# A nanobody against a nucleotidyl transferase domain

The surface our nanobody covers has two characters. One part is polar, with acidic side chains and a few arginines, and faces CDR2. The other is largely hydrophobic and meets CDR1, CDR3 and the framework. It belongs to a polymerase nucleotidyl transferase domain-containing protein from Rhodopseudomonas palustris. Every structure and binding effect here is computed, and nothing has been measured.

The target: MLSDPPAVVKPSDALAAHHDRLDAILATFGMTRPRLFGSVARGEDAPGSDLDLLVDAAPGTSLYDFARAEQALERVLGCRVEIVTAGLLAPDVAARIEADLVPLR

The starting nanobody, our first lead: EVQLVESGGGLVQPGGSLRLSCAASGRTFSNYAMGWFRQAPGQEREFVALITRSGRSADYSDSAKGRFTISRDNAKNTVYLQMNSLKPEDTGVYFCAAQNYDEPDAAYWGQGTQVTVSS

A model of the two together, with the target as the first chain:
């Protein structure tokens, strides 16, 4: 074989290797307090899983800014990233999800 | 703006199933994370499920896990909630919600569809 296929990463492993850069990248797009949800938060992620993040976002943060933030994180982590804002969750569910989060630095 | 219309509610016996639909219009549906909430009389609206823009990832409340499945069909601008093994405590008005980029602390809401689980 002349080349390997691109590595299919496990998002939890990628996050462990690179999590120190994520706050700064998100801040560039007006996003703070990243928290995990989905398979990574449950300890159920596999190679090819998405990294799902819940963030606080400044009012008026555009759909374009979310797409750019996801792409920037994908380049660093090597896995797909999807970002959701807290308004789509009830306060009690957000607190429950937050208790399961791995802190991002 | 996003406009959301729920359908598929009704009366069902305990142990039964229903499939809710939420049709979205006004903006490109594939750009929005979506969710389902429910509200029983005299109670606060509570989270049931969410699904990411791509549809590849979902999350559920503890009461929904294992019984409910959220899905989406971006070509039809529709999100679904398949509800199995229904219980009387699932009774309520079910609302579809879409991510609100202009007010990230809020969501766009549908008008709701009634689900009643009773023998």
């Amino acid at each position: 074989m002349l080349s390997d296929p691109p590595a299919v990463v496990k998002p939890s492993d990628a996050l462990a290797a690179h999590h120190d850069r994520l706050d700064a990248i998100l801040a560039t797009f007006g996003m703070t307090r990243p928290r995990l949800f989905g398979s990574v938060a449950r300890g159920e992620d596999a190679p090819g899983s998405d990294l799902d993040l819940l963030v606080d976002a400044a009012p008026g943060t555009s759909l374009y800014d979310f797409a750019r933030a996801e792409q920037a994180l994908e380049r660093v982590l090597g896995c797909r990233v999807e970002i959701v804002t807290a308004g789509l969750l009830a306060p009690d569910v957000a607190a429950r999800i937050e208790a399961d989060l791995v802190p991002l630095r | 703006e996003v406009q959301l219309v729920e359908s598929g509610g009704g009366l069902v016996q305990p142990g039964g199933s229903l499939r809710l639909s939420c049709a979205a219009s006004g903006r490109t549906f594939s750009n929005y994370a979506m969710g389902w909430f429910r509200q029983a009389p005299g109670q606060e609206r509570e989270f049931v499920a969410l699904i990411t823009r791509s549809g590849r990832s979902a999350d559920y409340s503890d009461s929904a896990k294992g019984r409910f499945t959220i899905s989406r069909d971006n070509a039809k601008n529709t999100v679904y909630l398949q509800m199995n093994s229904l219980k009387p405590e699932d009774t309520g008005v079910y609302f579809c919600a879409a991510q609100n980029y202009d007010e990230p602390d809020a969501a766009y809401w549908g008008q709701g569809t009634q689900v009643t689980v009773s023998s």

Numbering runs sequentially along each chain, with no antibody scheme. All edits are in the binder, and each trial is built on and compared with the current lead.

## CDR3 and the acidic patch

We begin with Q99E in CDR3, and computed binding goes down. The glutamine only brushes target F66, I83, V84, T85 and L88. With glutamate, the nanobody sits differently, and the residue just grazes target Y64. A charge may be hard to accommodate in such nonpolar surroundings.

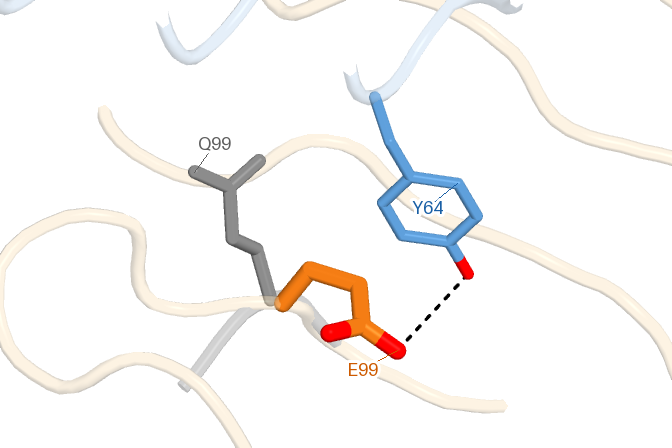
Q99E near target Y64, with the old binder superposed on the new pose; in close-ups the old side chain is gray, the new one orange and target residues blue. Throughout, dashed lines are the polar contacts of just the one model drawn; the discussion ignores those that don't recur across predictions.

Over in CDR2, R56G is a far poorer predicted binder. The arginine forms a salt bridge with target D50 and lies against target R80, despite their like charges. Glycine offers neither contact, and no reliable binding arrangement emerges.

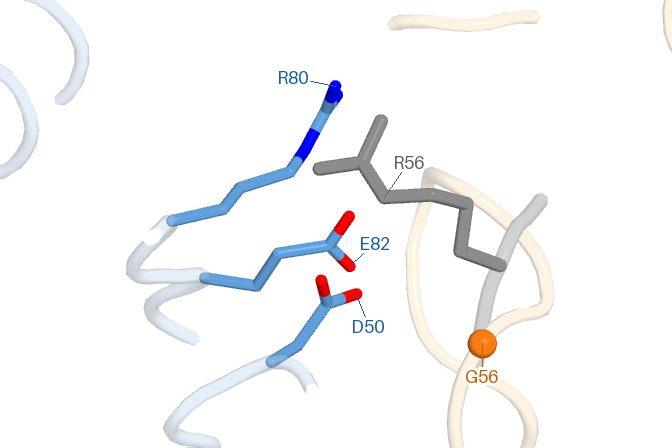
R56G with target D50, R80 and E82.

N31L+R53K is predicted to bind better and becomes the current lead. In CDR1, leucine rests on target L63 as asparagine did, plausibly a better hydrophobic match. In CDR2, lysine keeps the salt bridge to target E70 and adds a backbone hydrogen bond to target E82. Binder R56 also gains a salt bridge to E82. We cannot divide the credit between the two edits.

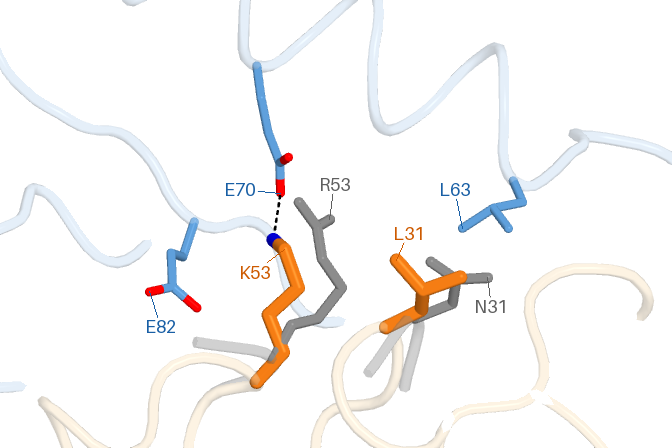
N31L+R53K with target L63, E70 and E82.

With Y101D+D105G, both in CDR3, computed binding drops. The tyrosine covers target L63 and F66, while aspartate reaches only L63. Position 105 hardly meets the target either way. Both new links to target E82 disappear, as does a backbone hydrogen bond from binder D102 to target G60. Trading an aromatic ring for a charge is a likely cost, though not an isolated one.

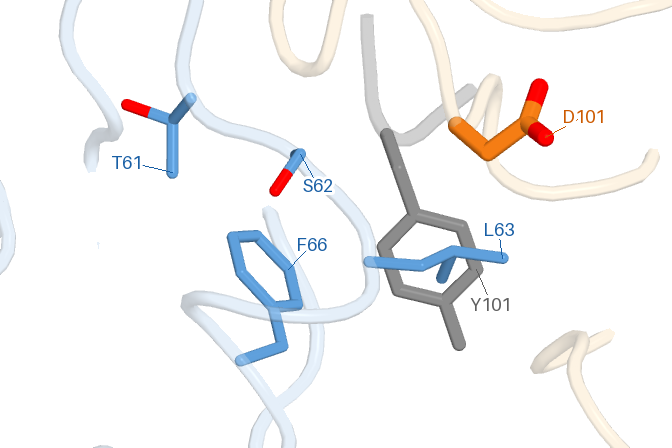
Y101D with target T61, S62, L63 and F66.

R56L is expected to hurt badly. In the current lead, this arginine pairs with both target D50 and E82. Leucine has bulk but cannot form salt bridges, and the complex can no longer be modelled with confidence.

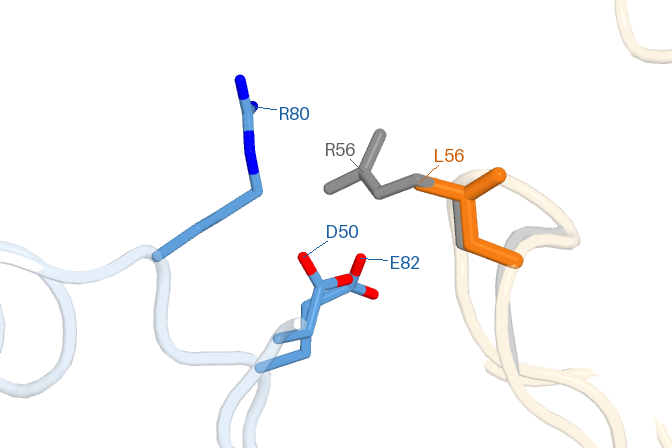
R56L, superposed on the earlier pose, with target D50, R80 and E82.

## Around target L88

G35A, in CDR1, gives a better predicted binder, and we carry it forward. Glycine scarcely reaches target L88, whereas alanine packs against it. The added methyl group probably fills a small gap beside the leucine.

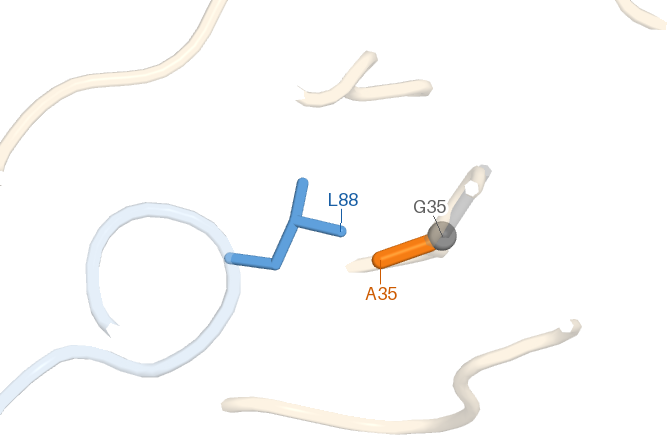
G35A with target L88.

Now Q99E is tried on this new lead, and computed binding falls sharply. Here the glutamine rests against target L88. The glutamate leaves it as the nanobody shifts, making only glancing contact with target Y64, R68 and Q71. Binder F37 also loses target L88, and binder L50 loses target V84, so the disturbance spreads across the hydrophobic face.

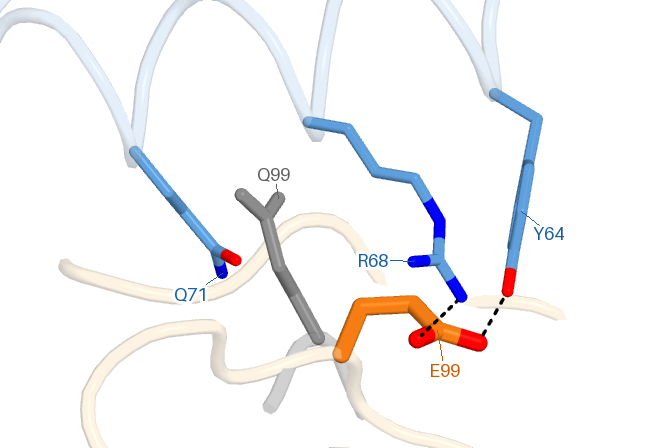
Q99E near target Y64, R68 and Q71, with the old binder superposed on the new pose.

## CDR2 and CDR3 at their contact sites

R56G+P104D is predicted to bind far worse. The arginine's salt bridges go, and so does a CDR3 proline that sits on target A57 and T85 and shares a backbone hydrogen bond with target G87. No dependable pose remains. R56G has already done this alone, so we learn little about aspartate at 104.

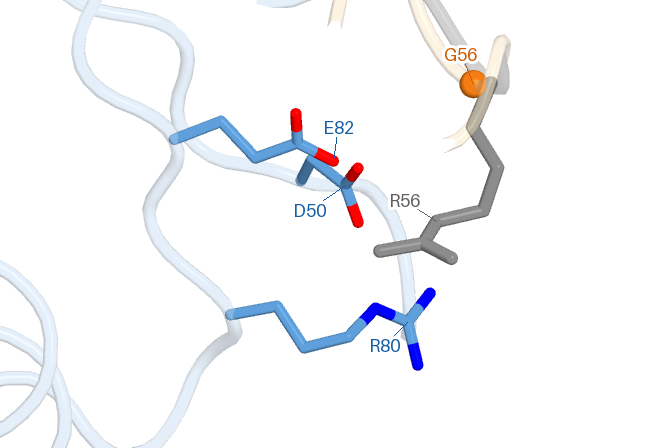
R56G, superposed on the earlier pose, with target D50, R80 and E82.

For S54E+D105R, computed binding also goes down steeply. Binder S54 hydrogen-bonds to target E82 through both backbone and side chain, while D105 only skims target G87. The variant has no trustworthy placement. Putting glutamate beside an acidic partner is the natural suspect, but the arginine may contribute.

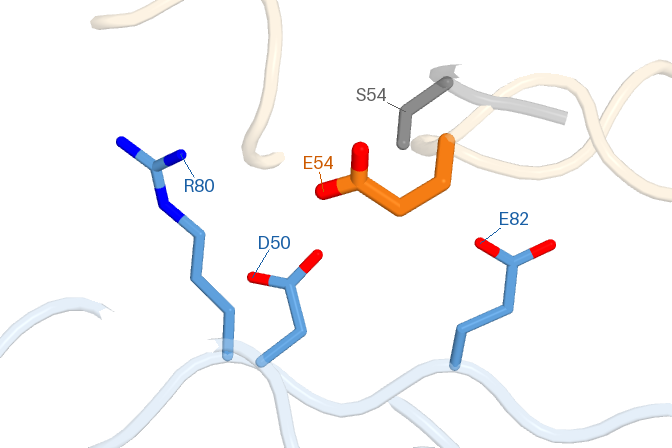
S54E with target D50, R80 and E82.

K53R+Q99E is a much poorer predicted binder. In the current lead, the lysine bridges target E70 and E82, and the glutamine contacts target L88. After the edits, the pose is too uncertain to read. Arginine at 53 was compatible with the starting complex, while Q99E alone is very costly on this lead, so suspicion falls mainly on the glutamate.

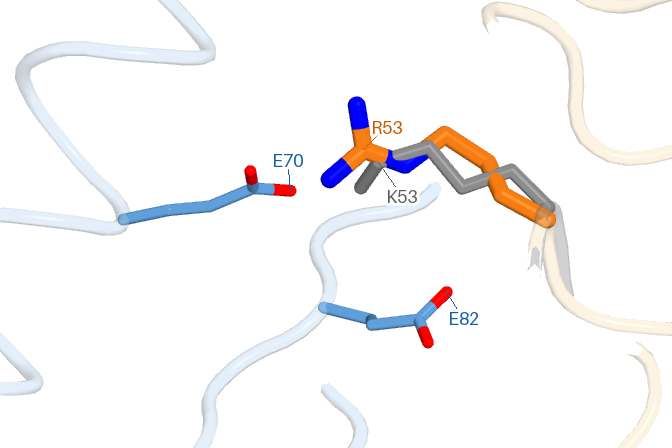
K53R, superposed on the earlier pose, with target E70 and E82.

The triple edit L31V+Y101A+P104T is expected to hurt. Valine and alanine both still touch target L63, but the tyrosine's contact with target F66 is gone. Threonine keeps target A57 and G87 and adds a hydrogen bond to the A57 backbone, while giving up T85. Binder F37 and L50 lose target L88, and binder K53 loses its salt bridge to E82. Thinner hydrophobic packing may outweigh the new bond.

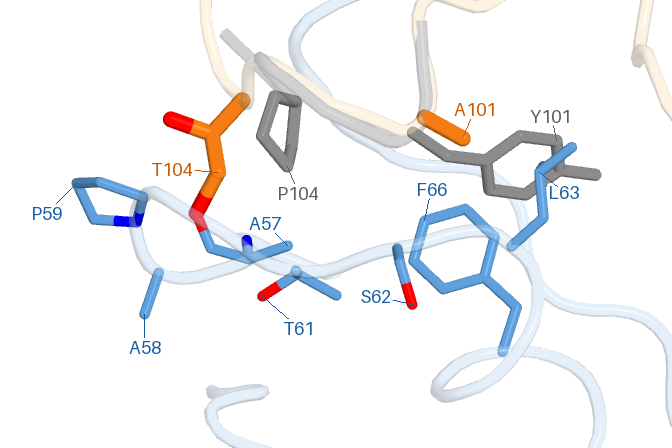
Y101A and P104T with target A57, P59, T61, L63 and F66.

Back in CDR2, S57V+D59S is predicted to bind far worse. Binder S57 hydrogen-bonds to target D52, and binder D59 lies against target F37. Valine has no hydroxyl for that bond, and serine shortens the reach at 59. Either could explain why no convincing complex forms.

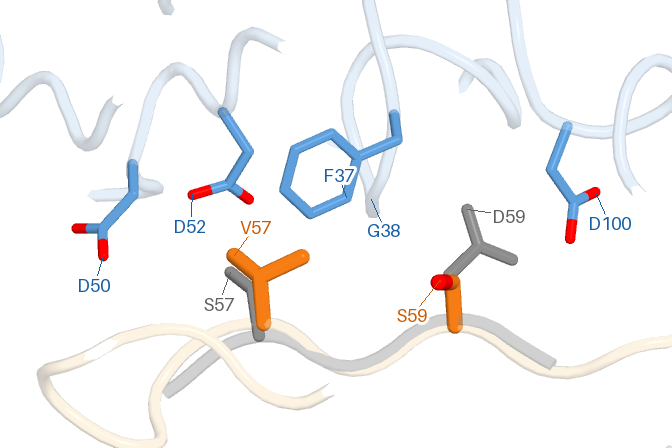
S57V+D59S, superposed on the earlier pose, with target F37, D50 and D52.

R56E+A106Y lowers computed binding. Glutamate replaces the arginine's two salt bridges with a like charge near target D50, and binder K53 loses its bridge to E82. At 106 in CDR3, tyrosine only grazes target G87, as alanine did, while binder Y101 gains a backbone hydrogen bond to target T61. Losing the arginine again looks costly, but the contacts do not explain why this pair suffers less than glycine or leucine at 56.

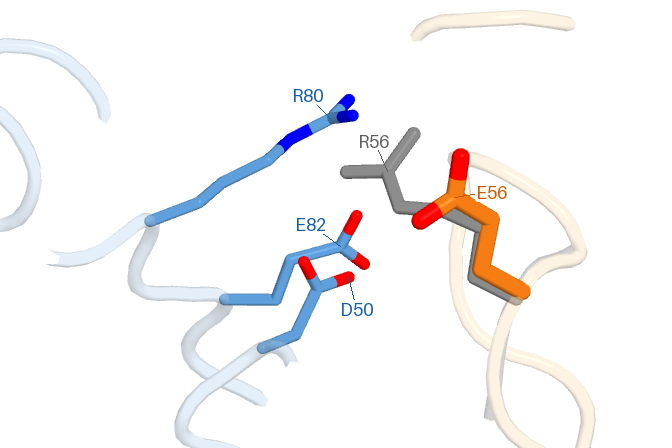
R56E with target D50, R80 and E82.

## CDR3 along the target strand

P104V on its own is a poorer predicted binder. Valine keeps target A57 and G87, reaches F66, and swaps packing on T85 for a backbone hydrogen bond to it. Binder Q99 gains a bond to the T85 backbone, and binder A107 meets target L88. Against these gains, binder K53 loses its salt bridge to E82, so the contacts give no clear reason for the decline.

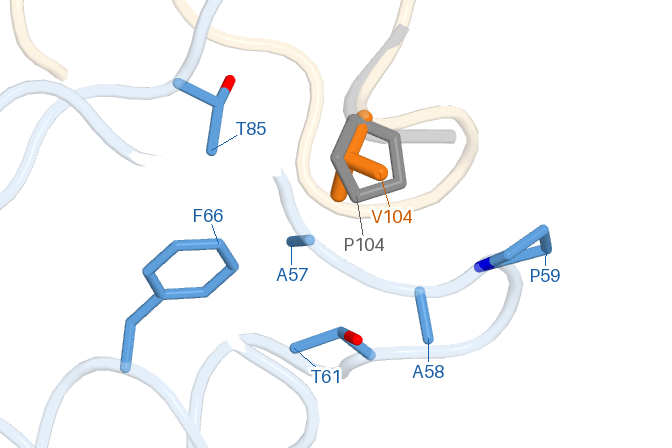
P104V with target A57, P59, T61, F66 and T85.

With Q99E+E103N+P104V, computed binding goes up, and this becomes the current lead. Glutamate at 99 now lies along target V84, T85 and L88 and hydrogen-bonds to the T85 backbone. Valine sits on target A57 and T61, with its own backbone bond to T85. Position 103 makes no lasting contact before or after. Binder A107 gains target L88, while binder F37 loses L88 and binder L50 loses V84.

Notice that Q99E and P104V are each predicted to hurt alone on the same lead. Perhaps removing proline lets the loop settle differently, while E103N offsets the added charge. Only the combination earns the credit.

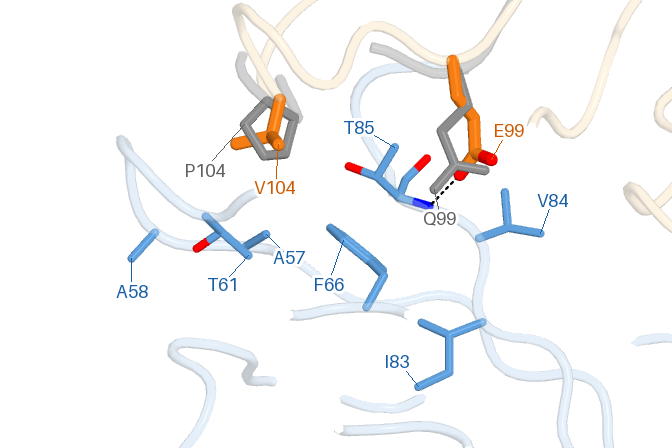
Q99E and P104V with target A57, T61, F66, V84 and T85.

A98R+Y101F, in CDR3, is expected to hurt severely. The alanine lightly touches target L88, and the tyrosine covers target L63 and F66. The variant cannot be placed with confidence. Phenylalanine keeps the ring, so a large, charged arginine near L88 seems the likelier problem, although the lost hydroxyl may matter.

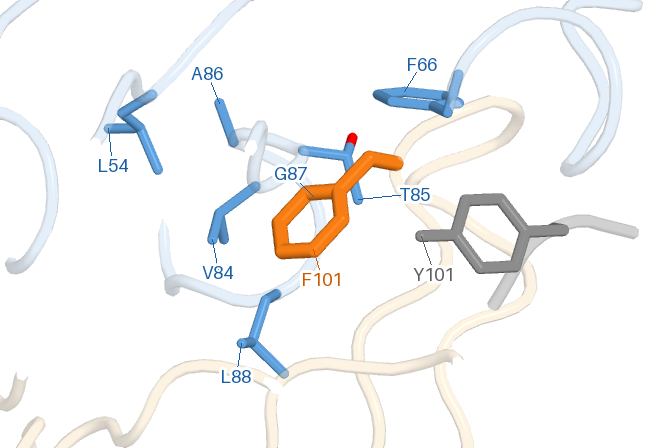
Y101F, superposed on the earlier pose, with target F66, V84, T85 and L88.

## The whole interface

The best design carries N31L+G35A+R53K+Q99E+E103N+P104V. It is predicted to bind far better than the start, with moderate confidence in the modelled interface.

Its sequence: EVQLVESGGGLVQPGGSLRLSCAASGRTFSLYAMAWFRQAPGQEREFVALITKSGRSADYSDSAKGRFTISRDNAKNTVYLQMNSLKPEDTGVYFCAAENYDNVDAAYWGQGTQVTVSS

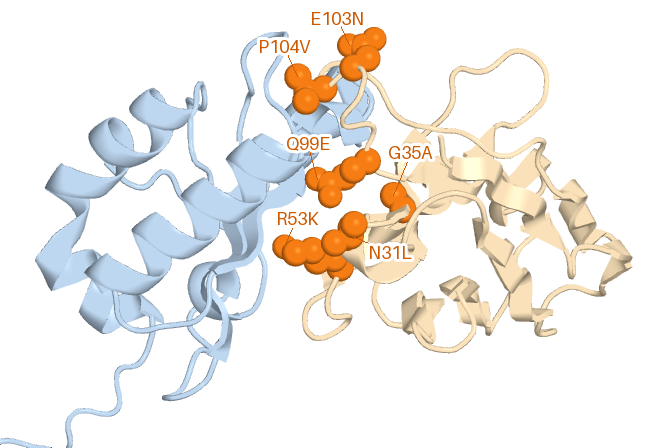
The final complex, with the target pale blue, the binder pale orange and side chains that differ from the start as orange spheres.

So what does this target want? At the acidic patch, the predictions favor binder R56 facing target D50, a positive side chain at 53 facing target E70, and small hydroxyl residues at 52, 54 and 57 for target E82 and D52.

On the hydrophobic face, they favor alanine at binder 35 against target L88. The best design also has leucine at 31 and tyrosine at 101 over target L63 and F66, with framework F37 and F47 covering target L89. Along target T85, binder E99 and V104 are favored as a set with N103.

The predictions argue against replacing R56 or introducing Q99E or P104V alone. More tentatively, since these edits come with others, they discourage acids at binder 54, a small side chain at 101 and a bulky charge at 98.